# Fitting a minibinder to hydroxymyristoyl-ACP dehydratase

Let's begin with a phenylalanine. It sat in a loop at one end of the binding site, beside a helix and an open strand edge, on our target: hydroxymyristoyl-ACP dehydratase from Geobacteraceae. The structures and binding effects here were predicted by a model, so experiments might tell a different story.

The target sequence: MSGCFPQMYLIECIAQLGGIAAIRGEGEGGFLASINTAEFGEVPCVGDILSISARITASFGRLFLLEGEVECEGRMLVRVQLALGVGKL

The starting minibinder, 71 residues long: NPELIRESVIEIEKPNLVFRAKGIRKEGDKPIPENAILEVKIKDVSPEAIEEFFRALRELGEKVYEELKKQ

The binder's fourth strand paired with the target's strand edge, its next loop met that phenylalanine, Phe5, and its helix lay along the target's helix. Each variant was made from the running best and compared with it.

## Valine 45 to arginine and valine 64 to lysine

With these substitutions, predicted affinity decreased. In the binder's loop, Val45 had nestled against target Gly3, Cys4, Phe5 and Val46, while helical Val64 met target Ile20. The variant could not be placed reliably. Perhaps long, charged side chains suited these patches poorly, though either could have been responsible.

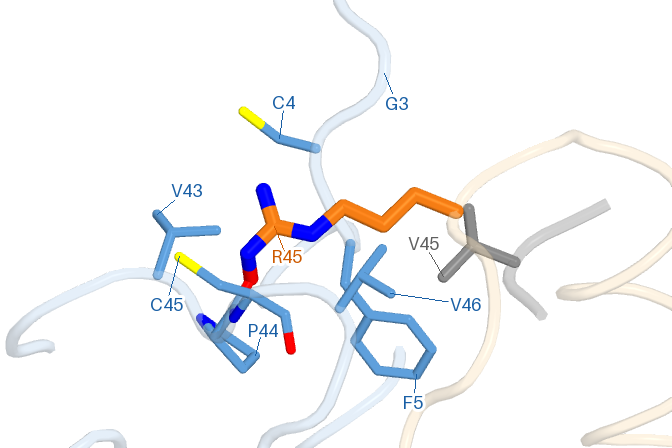
Valine 45 to arginine near target Phe5 and Val46, with the old side chain gray, the new one orange and target residues blue. The close-ups each come from a single predicted structure, whose polar contacts are dashed; the description keeps to bonds found in a majority of the models.

## Isoleucine 32 to tyrosine and alanine 36 to valine

Predicted affinity increased, and this pair on the fourth strand entered the running best. Ile32 had only grazed the target, whereas tyrosine rested against target Arg24. Val36 kept alanine's backbone hydrogen bond to target Ala54 and its contact with Leu17, and also reached Ala21, plausibly filling spare hydrophobic space.

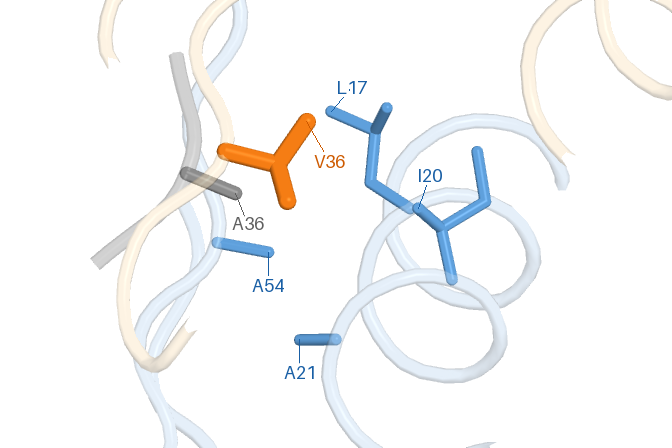
Alanine 36 to valine among target Leu17, Ala21 and Ala54.

## Isoleucine 37 to threonine

This substitution left predicted affinity essentially unchanged and was not kept. From the binder's pairing strand, both side chains merely brushed target Ser51, Ile52 and Ser53.

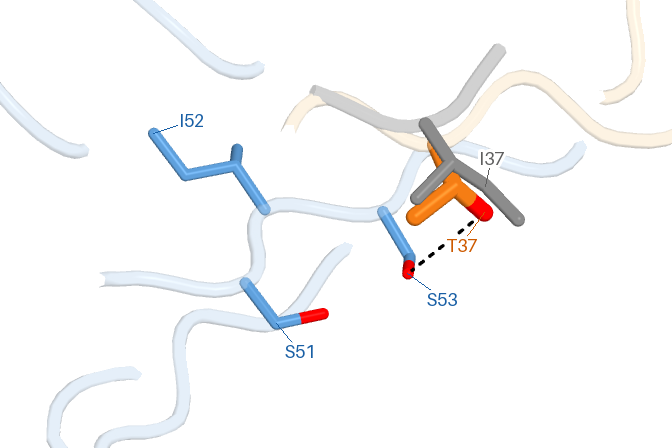
Isoleucine 37 to threonine beside target Ser51, Ile52 and Ser53.

## Leucine 38 to arginine and phenylalanine 53 to valine

Here predicted affinity decreased sharply. The binder's strand residue Leu38 had contacted target Leu17, and its helical Phe53 had met target Phe5 and Cys13. No dependable binding arrangement emerged afterward. Burying a charge, removing a ring, or both may have spoiled the hydrophobic center of the interface.

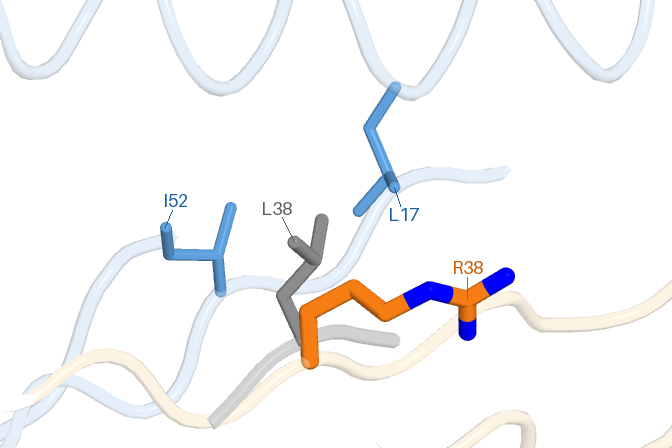
Leucine 38 to arginine near target Leu17 and Ile52.

## Valine 40 to lysine and valine 45 to threonine

This variant increased predicted affinity and became the running best. On the binder's strand, Lys40 retained the backbone bond to target Leu50 but gave up valine's contact with Ile52. In the loop, Thr45, shaped like valine, stayed against target Gly3, Cys4 and Phe5 while losing Val46. Elsewhere, binder Glu27 gained a salt bridge to target Arg24, which may have contributed.

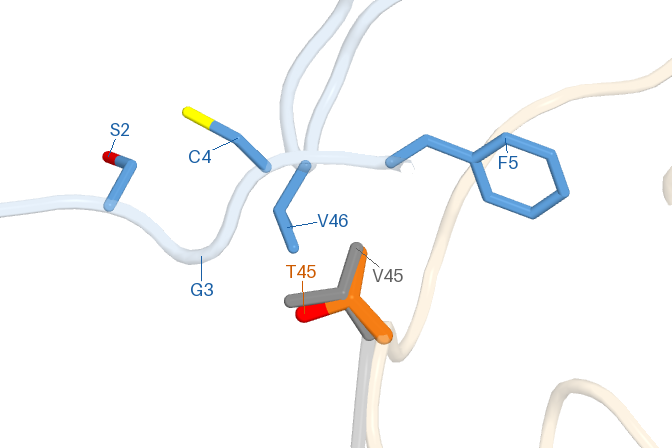
Valine 45 to threonine beside target Gly3, Cys4, Phe5 and Val46.

## Isoleucine 50 to methionine and glycine 61 to isoleucine

A decrease in predicted affinity followed these helix substitutions. Met50 kept isoleucine's contacts with target Phe5 and Tyr9 but lost Pro6. Ile61 reached target Gln16 and Ile20, where glycine had hardly made contact. Yet other contacts disappeared, including binder Val36 with target Ala21, suggesting that added bulk disturbed the fit.

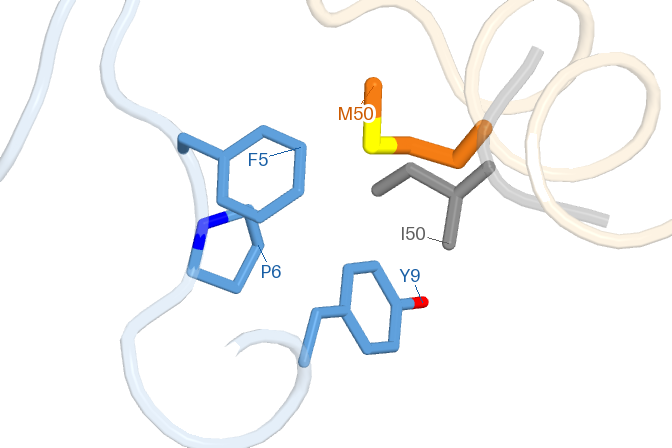
Isoleucine 50 to methionine near target Phe5, Pro6 and Tyr9.

## Isoleucine 37 to threonine, alongside Lys40 and Thr45

In this background, predicted affinity increased, and threonine was carried forward. Where isoleucine had skimmed the target strand, Thr37 settled against target Ser53, a reasonable neighbor for a small polar group. Binder Tyr32, Lys41 and Thr45 also gained contacts with target Ile56, Gly47 and Val46, respectively. Recall that this substitution had been neutral earlier: its value apparently depended on its surroundings.

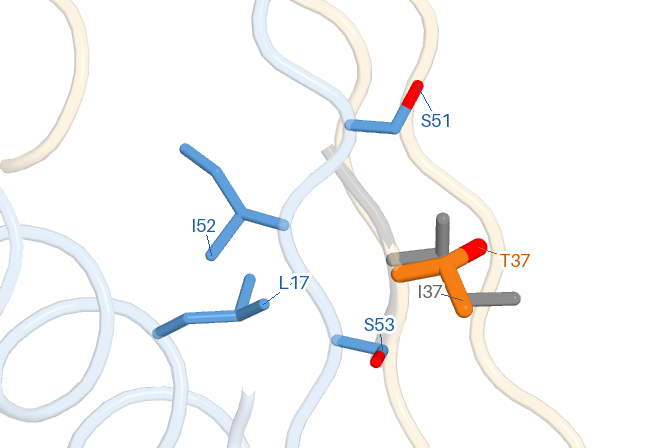
Isoleucine 37 to threonine with target Leu17, Ser51, Ile52 and Ser53.

## Phenylalanine 53 to tyrosine

Adding this one hydroxyl greatly decreased predicted affinity. From the binder's helix, Phe53 had touched target Phe5, Cys13 and Leu50, but tyrosine retained only Cys13. That hydrophobic recess probably offered the hydroxyl neither room nor a hydrogen-bonding partner.

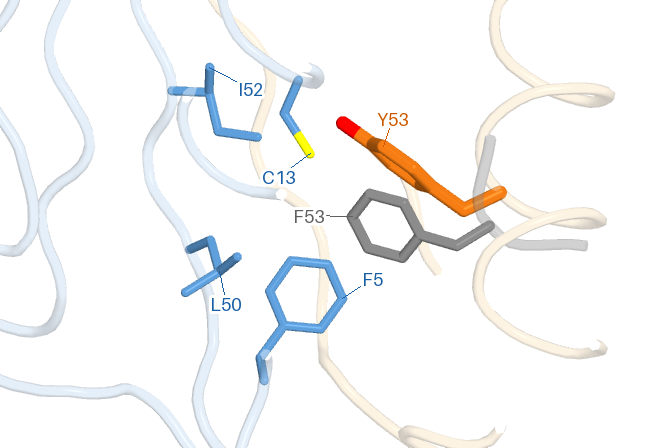
Phenylalanine 53 to tyrosine among target Phe5, Cys13, Leu50 and Ile52.

## Arginine 58 to leucine and leucine 60 to methionine

Predicted affinity decreased with this pair in the binder's helix. Position 58 stayed at the fringe of target Gln16 either way. Leu60, however, had leaned on target Ile20, and methionine found no lasting contact. That loss seemed the likelier cause, although it was not tested alone.

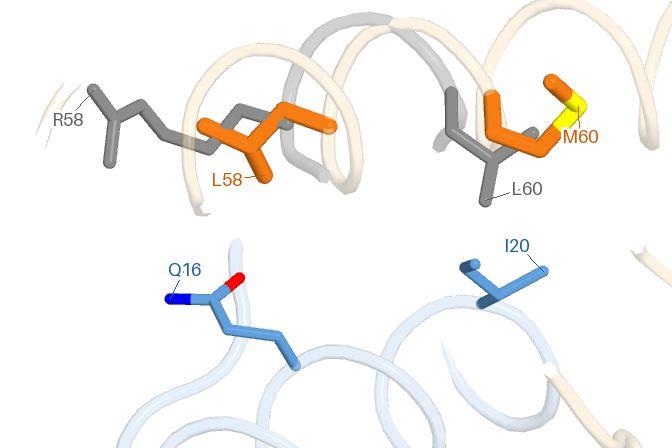
Arginine 58 to leucine and leucine 60 to methionine near target Gln16 and Ile20.

## Tyrosine 32 to leucine and glycine 61 to leucine

The result was a large decrease in predicted affinity. On the binder's strand, Leu32 lost tyrosine's contacts with target Arg24 and Ile56 and only grazed Ala21. In the helix, Leu61 reached target Gln16, Leu17 and Ile20, but neighboring Leu60 lost Ile20. Once again, enlarging glycine 61 accompanied losses nearby, possibly through crowding.

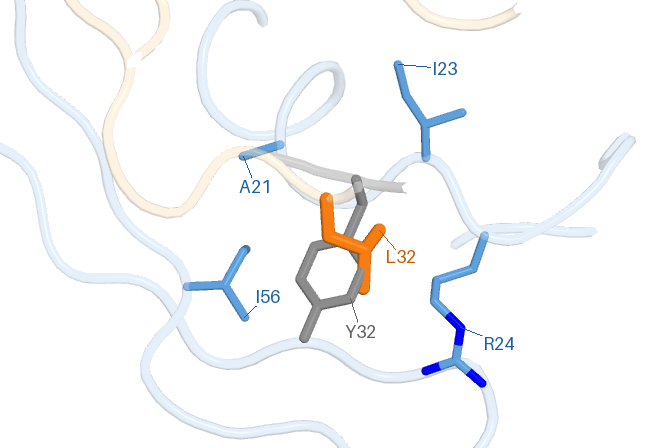
Tyrosine 32 to leucine near target Ala21, Arg24 and Ile56.

## Lysine 40 to valine

Restoring valine decreased predicted affinity, so lysine stayed. The backbone bond to target Leu50 survived, but binder Tyr32, Lys41 and Thr45 lost their recently gained contacts. This isolated a benefit from Lys40 in this background, though its own contacts did not explain why.

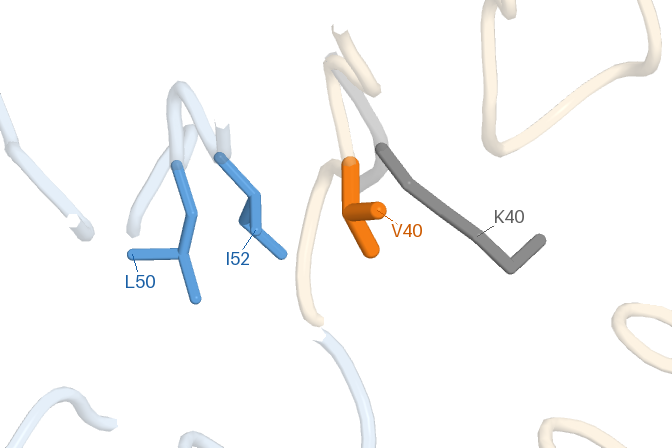
Lysine 40 to valine beside target Leu50 and Ile52.

## Glutamate 27 to arginine and lysine 40 to glutamine

Predicted affinity held about level, and the running best stood. Glu27, on the binder's third strand, no longer had a stable target contact, and arginine only brushed target Ser59. Gln40 preserved the backbone bond to target Leu50. Unless the effects canceled, position 40 seemed to accept a long polar side chain without a charge.

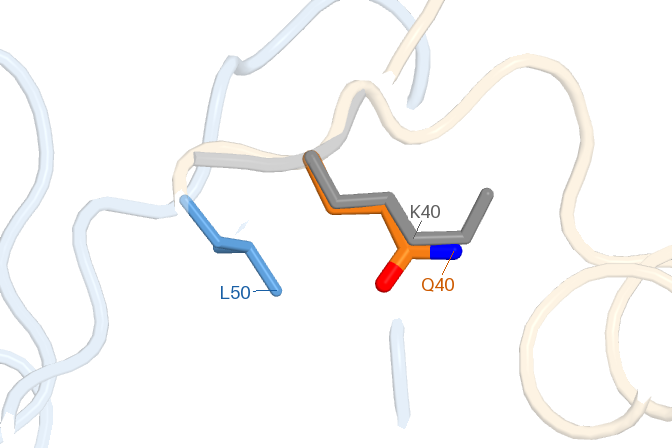
Lysine 40 to glutamine beside target Leu50.

## Threonine 45 to tyrosine and arginine 58 to serine

Together, these decreased predicted affinity steeply. Tyr45 hydrogen-bonded to the target backbone at Pro44 and Cys45 and touched Pro6 and Val46, but abandoned Gly3, Cys4 and Phe5. Binder Ile42 and Ile50 lost contacts too, while Ser58 gave up only a faint approach to target Gln16. The ring may have been too large for this loop, despite its new bonds.

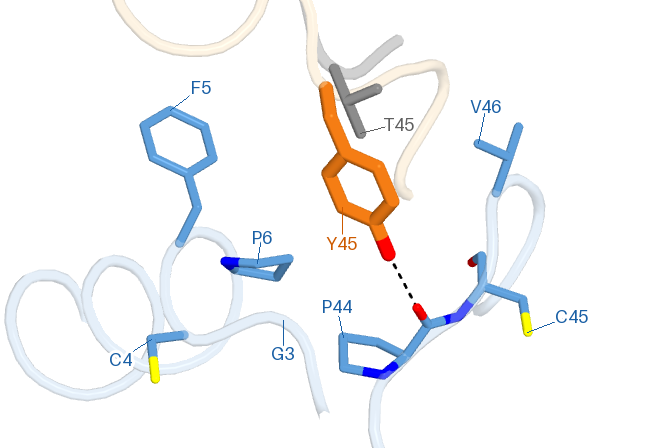
Threonine 45 to tyrosine among target Phe5, Pro6, Pro44, Cys45 and Val46.

## Threonine 37 to proline and leucine 38 to tyrosine

For this variant, predicted affinity decreased drastically, and the modelled complex was too uncertain to interpret. Thr37 had met target Ser53, while Leu38 had contacted target Leu17 and Ile52 and bonded to the latter's backbone. Proline could have distorted the pairing strand, and tyrosine could have overfilled leucine's place.

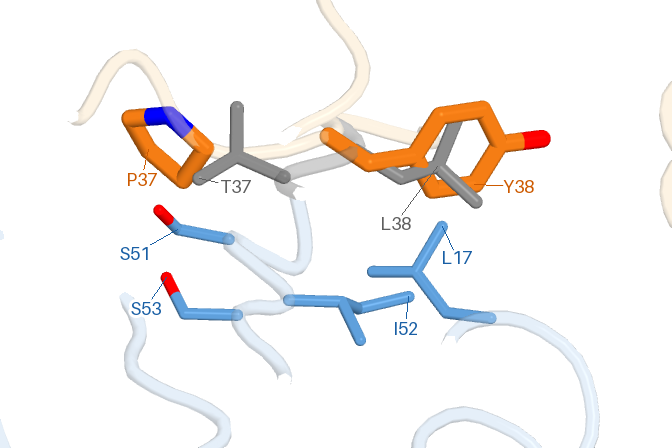
Threonine 37 to proline and leucine 38 to tyrosine near target Leu17, Ile52 and Ser53.

## Glutamate 34 to lysine and asparagine 35 to leucine

These strand substitutions decreased predicted affinity. Lys34 maintained the backbone bond to target Ile56, and Leu35 made fuller contact with target Arg55 than asparagine had. Farther away, binder Phe53 lost target Leu50, among other changes. A positive charge near Arg55 might have been unfavorable, but the local contacts gave no clear explanation.

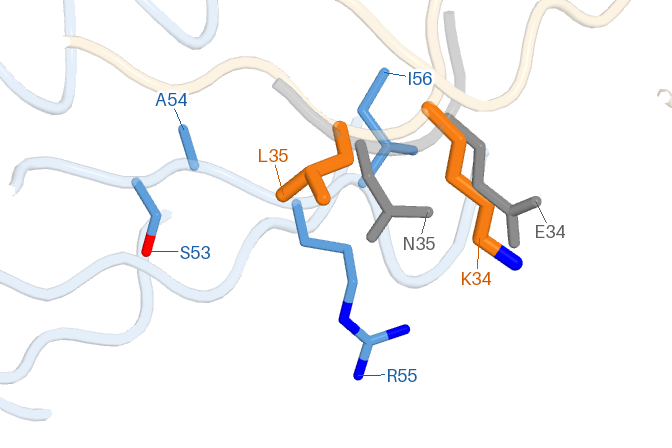
Glutamate 34 to lysine and asparagine 35 to leucine beside target Ala54, Arg55 and Ile56.

## Leucine 57 to aspartate and leucine 60 to lysine

Predicted affinity decreased by a wide margin. These leucines in the binder's helix had rested against target Gln16 and Ile20, respectively. Asp57 scarcely reached either, Lys60 had no consistent partner, and the binder shifted on the target. Charged groups were presumably costly where the helices met.

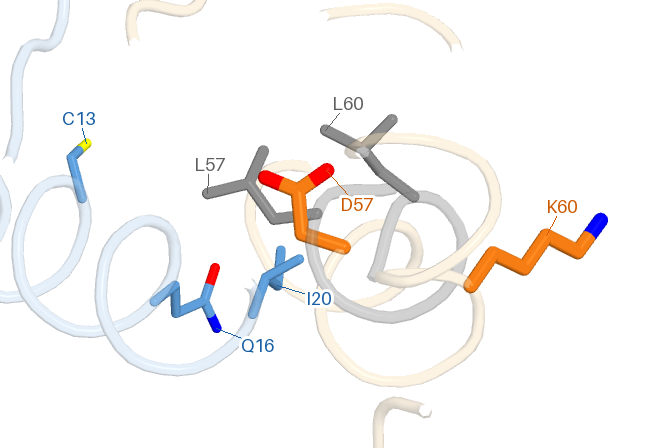
Leucine 57 to aspartate and leucine 60 to lysine near target Cys13, Gln16 and Ile20.

## Valine 36 to alanine

Going back to alanine decreased predicted affinity. This strand position kept its backbone bond and its contact with target Leu17, but lost side-chain packing against target Ala21 and Ala54. Valine therefore mattered in its own right, probably by filling the gap between the target's helix and strand.

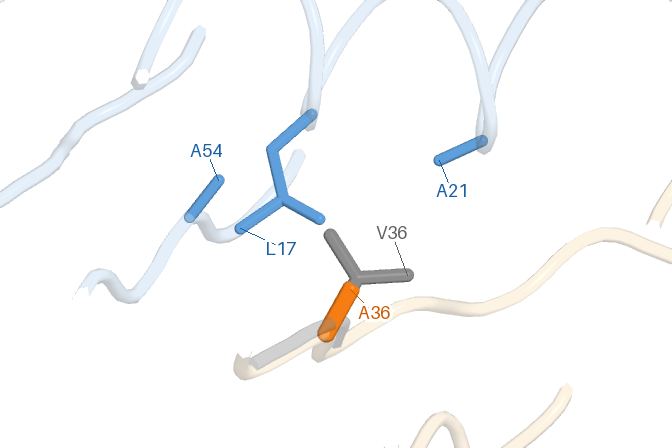
Valine 36 to alanine among target Leu17, Ala21 and Ala54.

## Glutamate 13 to lysine

This charge reversal increased predicted affinity and joined the running best. On the binder's first strand, neither side chain made sustained contact with the target, and binder Tyr32 actually lost target Ile56. The contacts did not explain the gain.

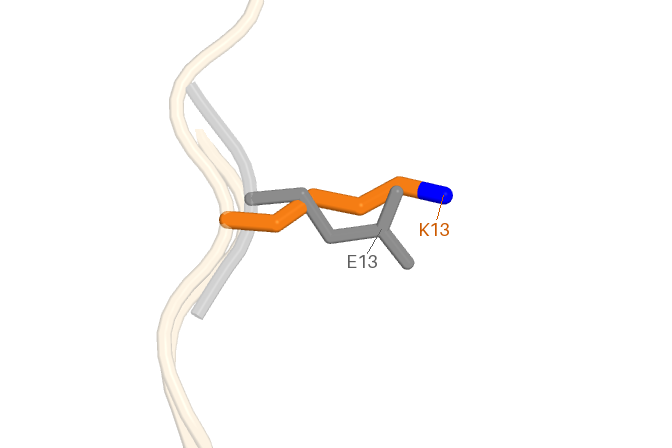
Glutamate 13 to lysine, with no target residue close enough to be drawn.

## What the predictions favored

That variant was the best overall, with a confidently modelled interface and a large increase in predicted affinity over the start. It carried glutamate 13 to lysine, isoleucine 32 to tyrosine, alanine 36 to valine, isoleucine 37 to threonine, valine 40 to lysine and valine 45 to threonine.

Its sequence: NPELIRESVIEIKKPNLVFRAKGIRKEGDKPYPENVTLEKKIKDTSPEAIEEFFRALRELGEKVYEELKKQ

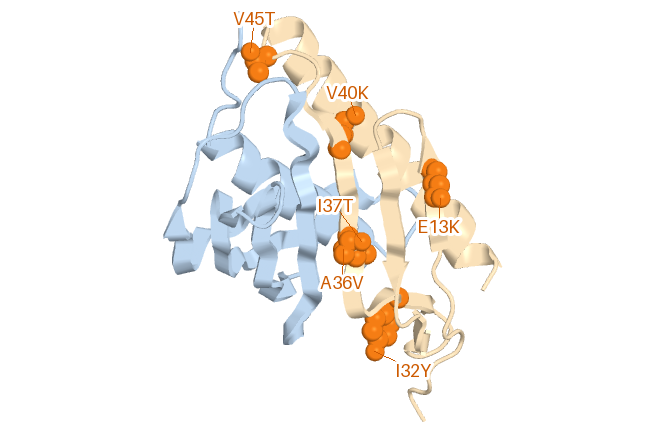
The final complex, with the target pale blue, the binder pale orange and side chains that differ from the start as orange spheres.

So what did this target want? The predictions favored a regular binder strand, with backbone bonds from positions 36, 38, 40 and 42. Along it, medium-sized hydrophobic side chains carried the packing: Val36 and Leu38 against target Leu17, and Ile42 against target Phe5 and Leu50. Polar residues did well between them, small at 37, depending on context, and long at 40. At either end, the best design placed Tyr32 against target Arg24 and a compact Thr45 against the Phe5 loop. Binder Lys13 helped for reasons that remained unclear.

On the binder's helix, the predictions favored a hydrophobic face: Ile50, Phe53 and Phe54 around target Phe5, Tyr9 and Cys13, then Leu57, Leu60 and Val64 along target Gln16 and Ile20.

The clearest things to avoid in the binder, each tested alone, were a hydroxyl on Phe53, alanine at 36 and valine at 40. Paired substitutions also cautioned against charges at 38, 45, 57, 60 or 64, proline in the pairing strand, aromatic bulk at 38 or 45, and large side chains at 61. In these models, new contacts seldom paid when the surrounding packing was lost.